The target is a DUF2087 domain-containing protein from Actinomycetota, or possibly one domain of it. Its site combines a helical surface, including H29, L32, S33, E44, V47, V48, R50, A51 and W52, with loop residues such as D10, G11 and R12.

Hmm.

Target sequence: MDGLRGFVSDGRLLRLPARQSKRRVVLAHLALSFEPGRRFPEKEVDVVLRAWCAGGETDHVAVRRHLVDEGLLSRADGVYWRSGGWVDVLG

Starting nanobody: EVQLVESGGGQVETGGSLRLSCQASGSISRFNAMAWFRQRPGKEREFVATILKDGNDITYGSSVKGRFTISRDNAKSTVYLQMNSLKPEDTAVYYCYAQRGITPSWGQGTQVTVSS

Predicted structure:
């Protein structure tokens, strides 16, 4: 909760932290929006992330890229899932 | 907890129109986004349209752009999907969706069937 102060307010992402450790905390919070074990087409991911990013300083495409780069979401062929979800387990 | 209830589905001939409604049990002004998704037979759920809180940021799926219009009425706590020029491939269960923070709300869905 305290790691989110200044960055997340009322269901919106105001800005991403510059420091990677704080940024990962904020991104991990946003990743909770994606239920483990479910597949998300990119356009559904973008609905979620546009809702978070509206009125803030960060573009939703950048957030999507960070979620993948930080290992919080996995993707293949335009489909996303929480890392360690059904696709990673099923192999 | 906010409940979403869709209505306005039904059967219509190709080229016809339907208007779906999604009524929320509470104020929709608190959600950062409202959206419609649909699930066609044997397919994964797909994005149809979204409207952000301020009403000016609207996005459509490519297969419905130009034919469908999303709108909202905050006073009635309702989001609408006007569907024109319907095609058989629009046959699906249509789901209302609302997002605020982490947990989305989903409606139970309304069936739309477009006959040839």
């Amino acid at each position: 909760m305290d790691g989110l102060r200044g960055f997340v307010s009322d269901g919106r992402l105001l800005r991403l932290p510059a420091r990677q450790s704080k940024r990962r905390v904020v991104l991990a919070h946003l990743a909770l929006s994606f239920e483990p074990g479910r597949r998300f087409p990119e356009k559904e991911v973008d609905v979620v992330l546009r809702a978070w990013c509206a009125g803030g300083e960060t573009d939703h495409v950048a957030v999507r890229r960070h979620l993948v780069d930080e290992g919080l979401l996995s993707r293949a062929d335009g489909v996303y899932w929480r890392s360690g979800g059904w696709v990673d387990v099923l192999g | 907890e906010v409940q979403l209830v869709e209505s306005g589905g039904g059967q219509v001939e190709t080229g016809g129109s339907l208007r779906l409604s999604c009524q929320a049990s509470g104020s929709i002004s608190r959600f950062n986004a409202m959206a419609w998704f649909r699930q066609r037979p044997g397919k994964e759920r797909e994005f149809v349209a979204t409207i952000l809180k301020d009403g000016n940021d609207i996005t459509y799926g490519s297969s419905v752009k130009g034919r469908f219009t999303i709108s909202r009425d905050n006073a009635k706590s309702t989001v609408y999907l006007q569907m024109n020029s319907l095609k058989p491939e629009d046959t699906a269960v249509y789901y209302c969706y609302a997002q605020r923070g982490i947990t989305p709300s989903w409606g139970q869905g309304t069936q739309v069937t477009v006959s040839s």

Numbering runs sequentially along each chain and follows no antibody scheme. Every change is made in the binder, a 116-residue nanobody. All structures and outcomes here are computed predictions, untested by experiment.

## Step 1: L52M

Could L52M cost the binder some of its grip on the target?

Result: No, the predicted grip tightens. In CDR2, methionine lies against target R50 as leucine did, and binder T59 gains a hydrogen bond to that arginine. The more flexible side chain may let the loop settle closer. L52M is carried forward.

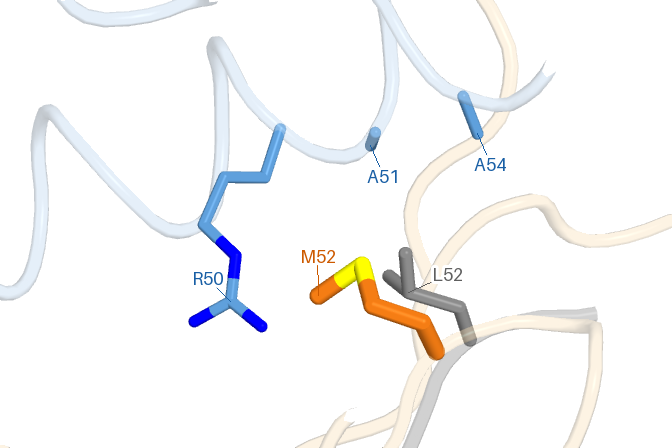
L52M beside target R50, A51 and A54, with the old side chain gray, the new one orange and target residues blue. Here and below, any dashes link polar atoms that lie close in one sampled model; the text goes by what most predictions agree on, which may be fewer bonds.

## Step 2: I102P

Is the I102P variant predicted to be the better binder?

Result: No, it is predicted worse. In CDR3, isoleucine rests against target H29, L32 and W52. Proline gains a backbone hydrogen bond to target S33 but loses H29, apparently a poor trade in this design. Isoleucine stays.

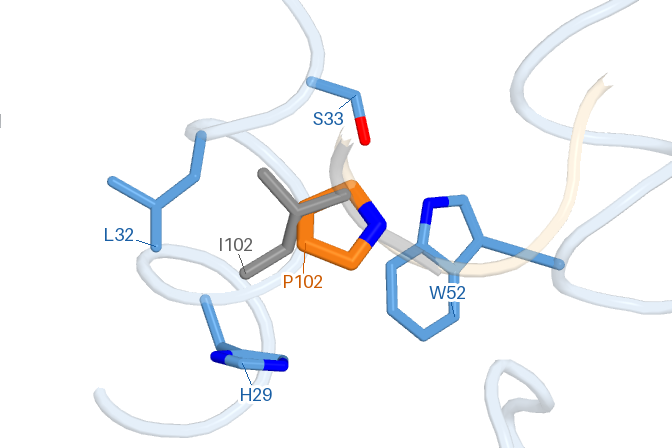
I102P with target H29, L32, S33 and W52.

## Step 3: T59E+Q99N

What does T59E+Q99N do to binding?

Result: Nothing notable; predicted binding holds steady. In CDR2, E59 replaces threonine's hydrogen bond to target R50 with salt bridges to K43 and R50. In CDR3, the shorter N99 only grazes target V48 and A51, whereas glutamine sat against A51. The effects may cancel, and neither change is kept.

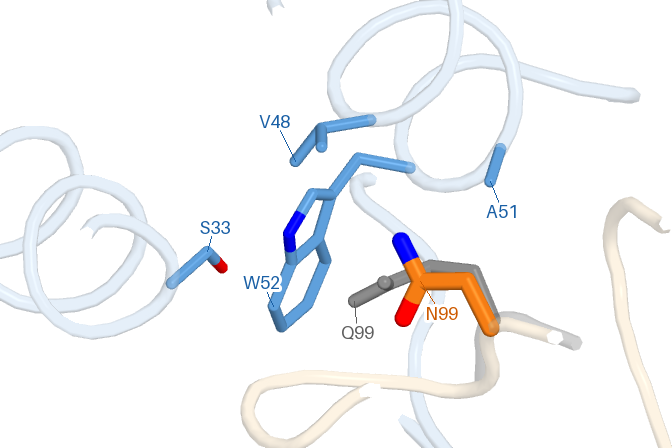
Q99N with target S33, V48, A51 and W52.

## Step 4: N32L

Does the N32L variant bind more tightly than the running best?

Result: No, about as tightly in the prediction. Leucine keeps this CDR1 position against target R12 and A51, but cannot make asparagine's hydrogen bonds to the backbone of G11 and A51. Nonpolar contact may compensate. Asparagine stays.

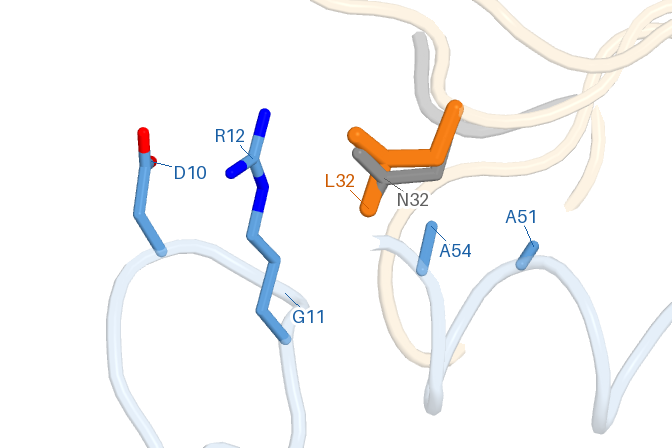
N32L with target G11, R12 and A51.

## Step 5: I102F

Is I102F a gain, a loss or neutral for binding?

Result: A large predicted loss. Isoleucine fits against target H29, L32 and W52, but with phenylalanine the binder cannot be placed reliably. The rigid ring may be too bulky for that patch. The change is dropped.

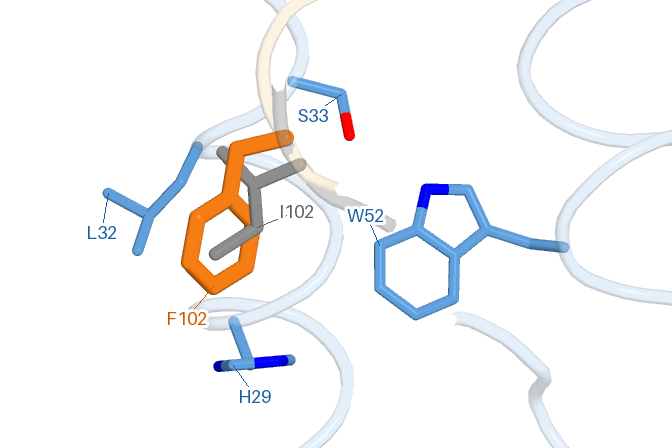
I102F with target H29, L32, S33 and W52.

## Step 6: R30Y

How does binding shift, if at all, with R30Y?

Result: Predicted binding shifts upward. Neither side chain keeps in contact with the target at this CDR1 position, so the effect appears indirect. In CDR3, Q99 now meets target V48, R100 meets target D10, and the G101 backbone hydrogen-bonds to target W52. R30Y joins the running best.

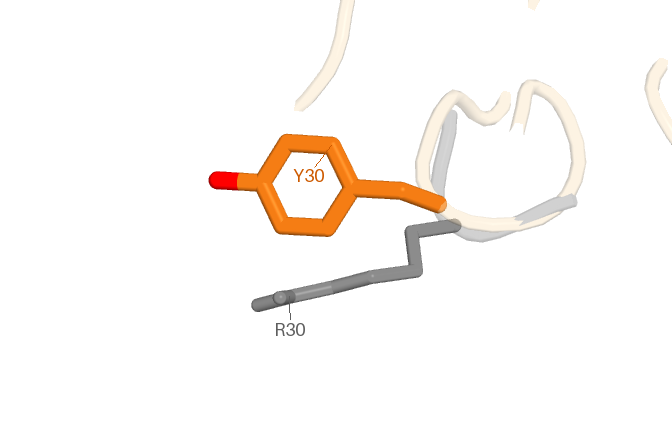
R30Y, with no target residue near enough to be drawn.

## Step 7: I102P

Could I102P loosen the binder's grip now that it carries Y30?

Result: Yes, the predicted grip loosens. Proline keeps isoleucine's contacts with target L32 and W52 and adds a backbone hydrogen bond to S33. However, neighbouring G101 loses its bond to target W52, perhaps because proline constrains the loop. Isoleucine stays.

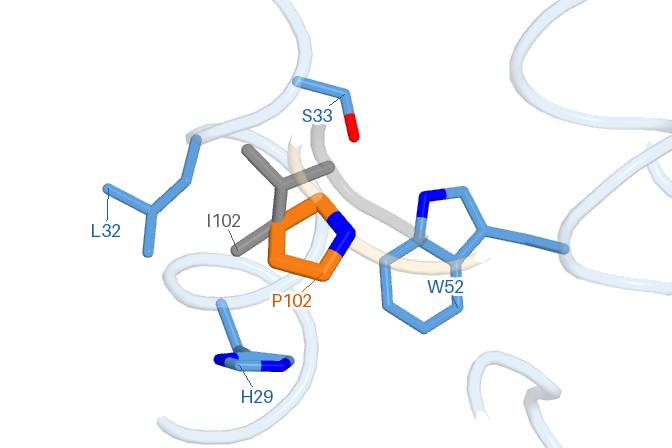
I102P beside target L32, S33 and W52.

## Step 8: D57L+I102M

Is D57L+I102M predicted to make a better binder?

Result: No, it is predicted far worse, and no dependable complex emerges. D57L removes the charge behind a CDR2 salt bridge to target R50, while I102M puts a longer, floppier chain where isoleucine met target L32 and W52. Either could be responsible, and both are dropped.

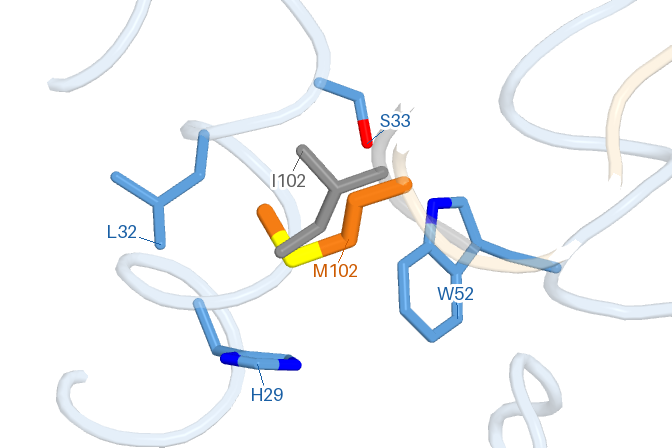
I102M overlaid on the earlier design's pose, with target H29, L32, S33 and W52.

## Step 9: T50N

What does T50N do to binding?

Result: Predicted binding hardly changes. In CDR2, asparagine lies against target V47 as threonine did and adds a hydrogen bond to target R50. That bond may only repay the cost of taking the amide out of water. Threonine stays.

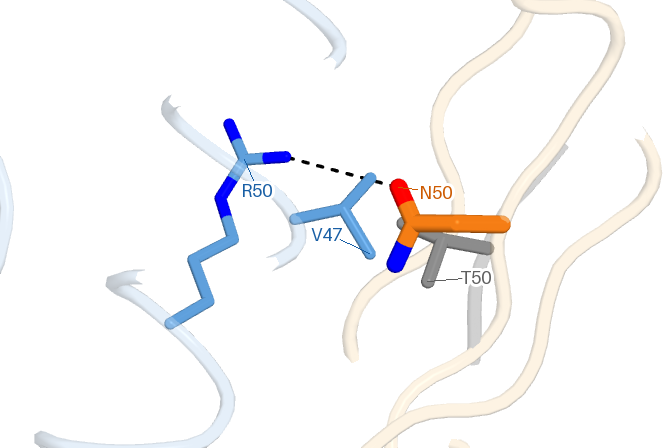
T50N with target V47 and R50.

## Step 10: T50I

Does the T50I variant bind more tightly than the running best?

Result: No, it is predicted to bind far less tightly. Threonine touches target V47, which might seem to invite a hydrophobic residue, yet isoleucine leaves the binding position uncertain. Since asparagine is tolerated, this spot may need a compact, polar side chain. The change is dropped.

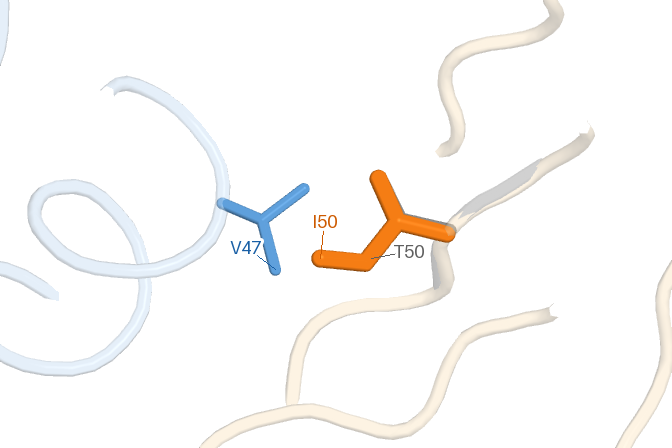
T50I overlaid on the earlier design's pose, with target V47.

## Step 11: P104L

Does P104L count as a gain, a loss or neutral?

Result: A predicted gain. In CDR3, proline made no lasting target contact, and leucine only brushes target S33 and V48. Elsewhere, binder Q99 hydrogen-bonds to the V48 backbone, and binder F37 and M52 gain contact with target V47 and A51, respectively.

Binder N32 loses its bonds to the target backbone, while binder K53 is no longer close to the like-charged target R12. Removing proline may let the nanobody reseat on the helix. P104L is carried forward.

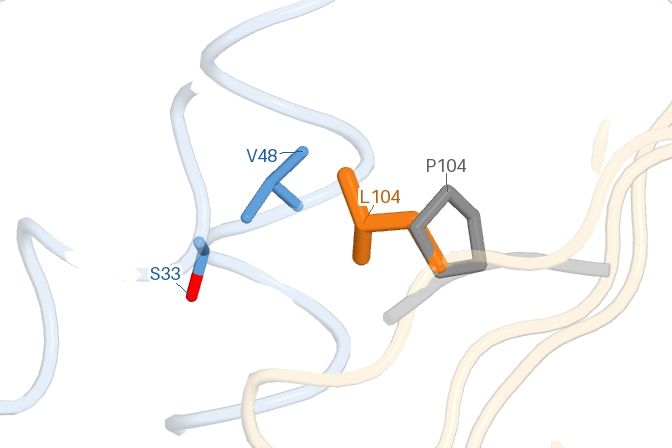
P104L with target S33 and V48.

## Step 12: M52W+R100K

Which way, if any, does binding move with M52W+R100K?

Result: Predicted binding moves sharply downward, with no trustworthy placement. Tryptophan may crowd target R50 and A51, where methionine lay. Lysine keeps the charge but may not reproduce arginine's contact and salt bridge with target D10. The effects cannot be separated, and both changes are dropped.

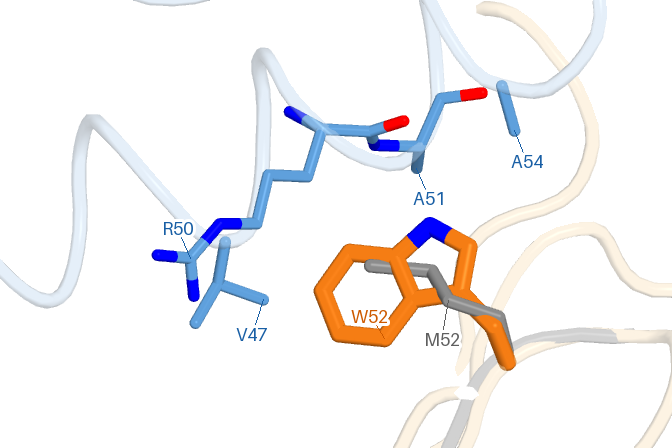
M52W overlaid on the earlier design's pose, with target V47, R50, A51 and A54.

## Step 13: Q99E

Could Q99E cost the binder some of its grip?

Result: Yes, the predicted grip loosens greatly, and the complex becomes uncertain. Glutamine lies against target V48 and A51 and hydrogen-bonds to the V48 backbone. Glutamate has a similar shape but cannot donate that bond, and probably brings an unpaired charge onto a nonpolar surface. Glutamine stays.

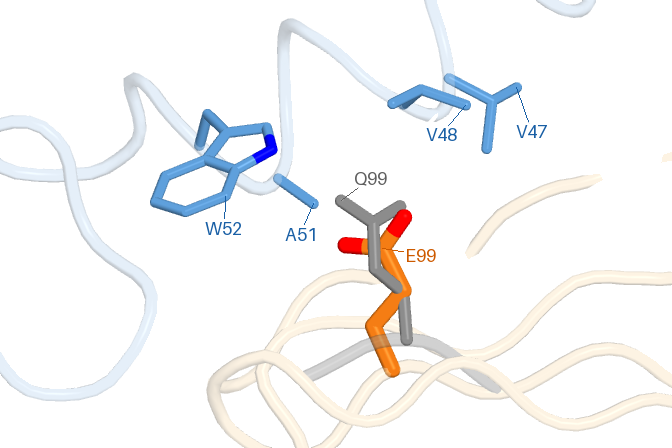
Q99E overlaid on the earlier design's pose, with target V47, V48, A51 and W52.

## Step 14: I102P

With L104 in place, is the I102P variant predicted to be the better binder?

Result: No, it is predicted comparable. Proline keeps target L32 and W52 but gives up isoleucine's contacts with H29 and S33. The contacts do not explain why it is tolerated now, though the surrounding loop has changed. Isoleucine stays.

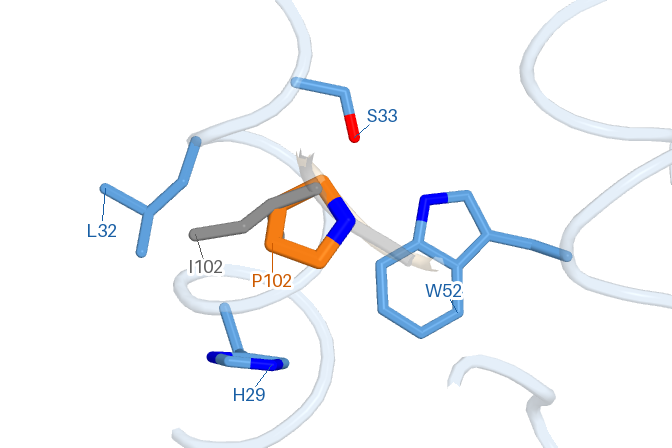
I102P near target H29, L32, S33 and W52.

## Step 15: G101L

What does G101L do to binding?

Result: It greatly weakens predicted binding. This CDR3 glycine skims target G11, S33 and W52, and with leucine no convincing complex is found. There may be no room for the side chain, or the loop may need glycine's backbone freedom. Glycine stays.

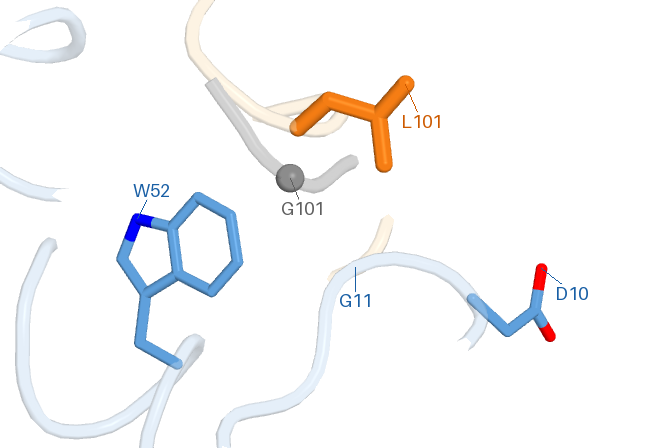
G101L with target D10, G11 and W52.

## Step 16: M52L+K53R

Does the M52L+K53R variant bind more tightly than the running best?

Result: Yes, more tightly in the prediction. In CDR2, leucine keeps methionine's contact with target A51 but loses R50. Where lysine had no lasting partner, R53 forms a salt bridge with target D10, despite lying near the positive R12. Binder D54 also pairs with target R12.

These new charge pairs plausibly outweigh the contacts that binder T50, Q99 and R100 lose with target V47, A51 and D10, respectively. Neither change is tested alone here, and both are carried forward.

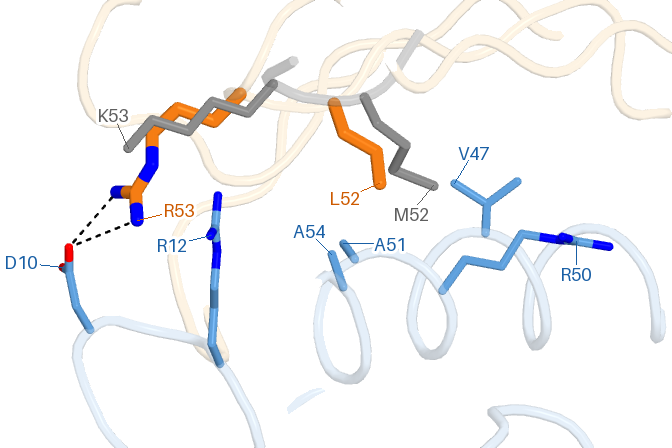
M52L+K53R with target D10, R12, R50 and A51.

## Step 17: Q99N

Is Q99N a gain, a loss or neutral?

Result: A large predicted loss. The shorter asparagine only grazes target V47, V48 and A51, losing glutamine's close fit and hydrogen bond to V48. Binder L52 also leaves target A51, while binder N32 and F47 pick up other contacts. Glutamine had no such bond in step 3, which may explain why Q99N was tolerated there alongside T59E. Glutamine stays.

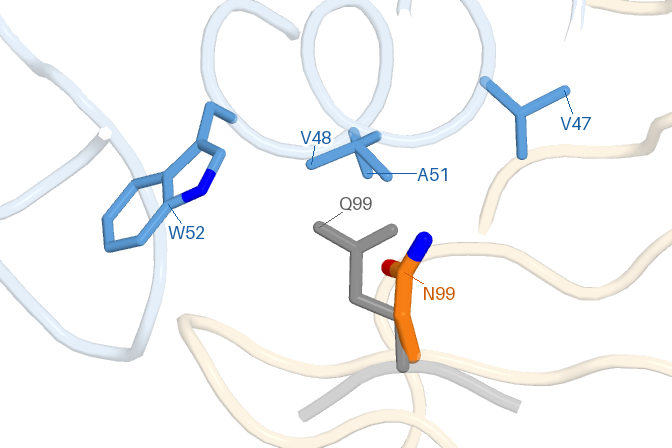
Q99N with target V47, V48, A51 and W52.

## Step 18: A35T+L104F

How does binding shift, if at all, with A35T+L104F?

Result: Predicted binding shifts far downward. In CDR1, threonine presses against target V47, which alanine only brushed. F104 gives up leucine's contact with target V48 and merely skims S33 and E35. Binder W106 loses target E44, although binder R100 gains a salt bridge with target D10. Added bulk at either position may unseat the binder, and neither change is kept.

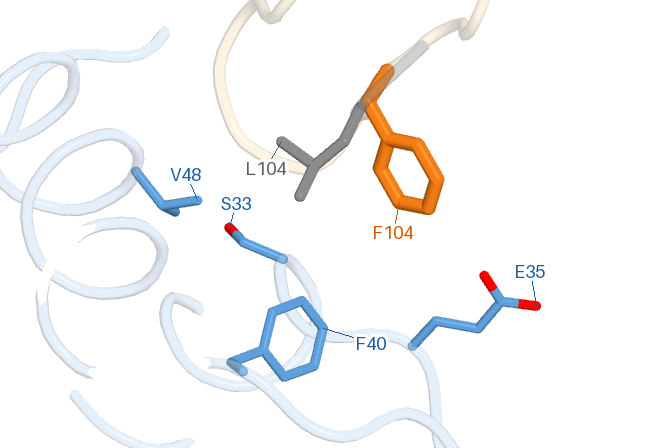
L104F with target S33, E35, F40 and V48.

## What this target wants

The overall best design comes from step 16 and is predicted to bind far better than the start, in a confidently modelled complex. With position 52 back to leucine, its net changes are R30Y+K53R+P104L.

Final sequence: EVQLVESGGGQVETGGSLRLSCQASGSISYFNAMAWFRQRPGKEREFVATILRDGNDITYGSSVKGRFTISRDNAKSTVYLQMNSLKPEDTAVYYCYAQRGITLSWGQGTQVTVSS

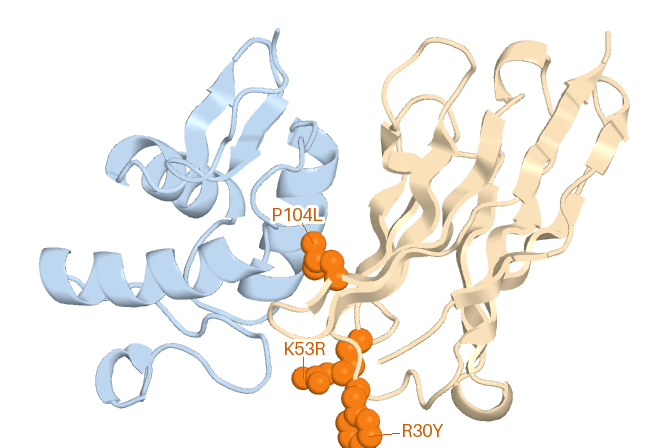
The final complex, with the target pale blue, the binder pale orange and side chains that differ from the start as orange spheres.

The predictions favor close nonpolar contact with the target's helices. Binder F37, F47 and Y97 cover target V47, binder W106 lies against E44, and leucines 52 and 104 meet A51 and V48. Methionine also suits position 52. Nothing tried improves on isoleucine 102 against target H29, L32 and W52.

They also favor polar groups with the right reach: glutamine 99 to bond with the target's V48 backbone, and binder R53 and D54 to complement target D10 and R12. Binder N32 contacts the same target loop, and binder R45 pairs with target E44. Tyrosine 30 appears to help indirectly.

The predictions argue against glutamate or asparagine at binder position 99, isoleucine at 50, leucine in place of glycine 101 and phenylalanine at 102, where proline is neutral at best. Tryptophan 52, phenylalanine 104 and leucine 57 are also suspect, though each is seen only alongside another change.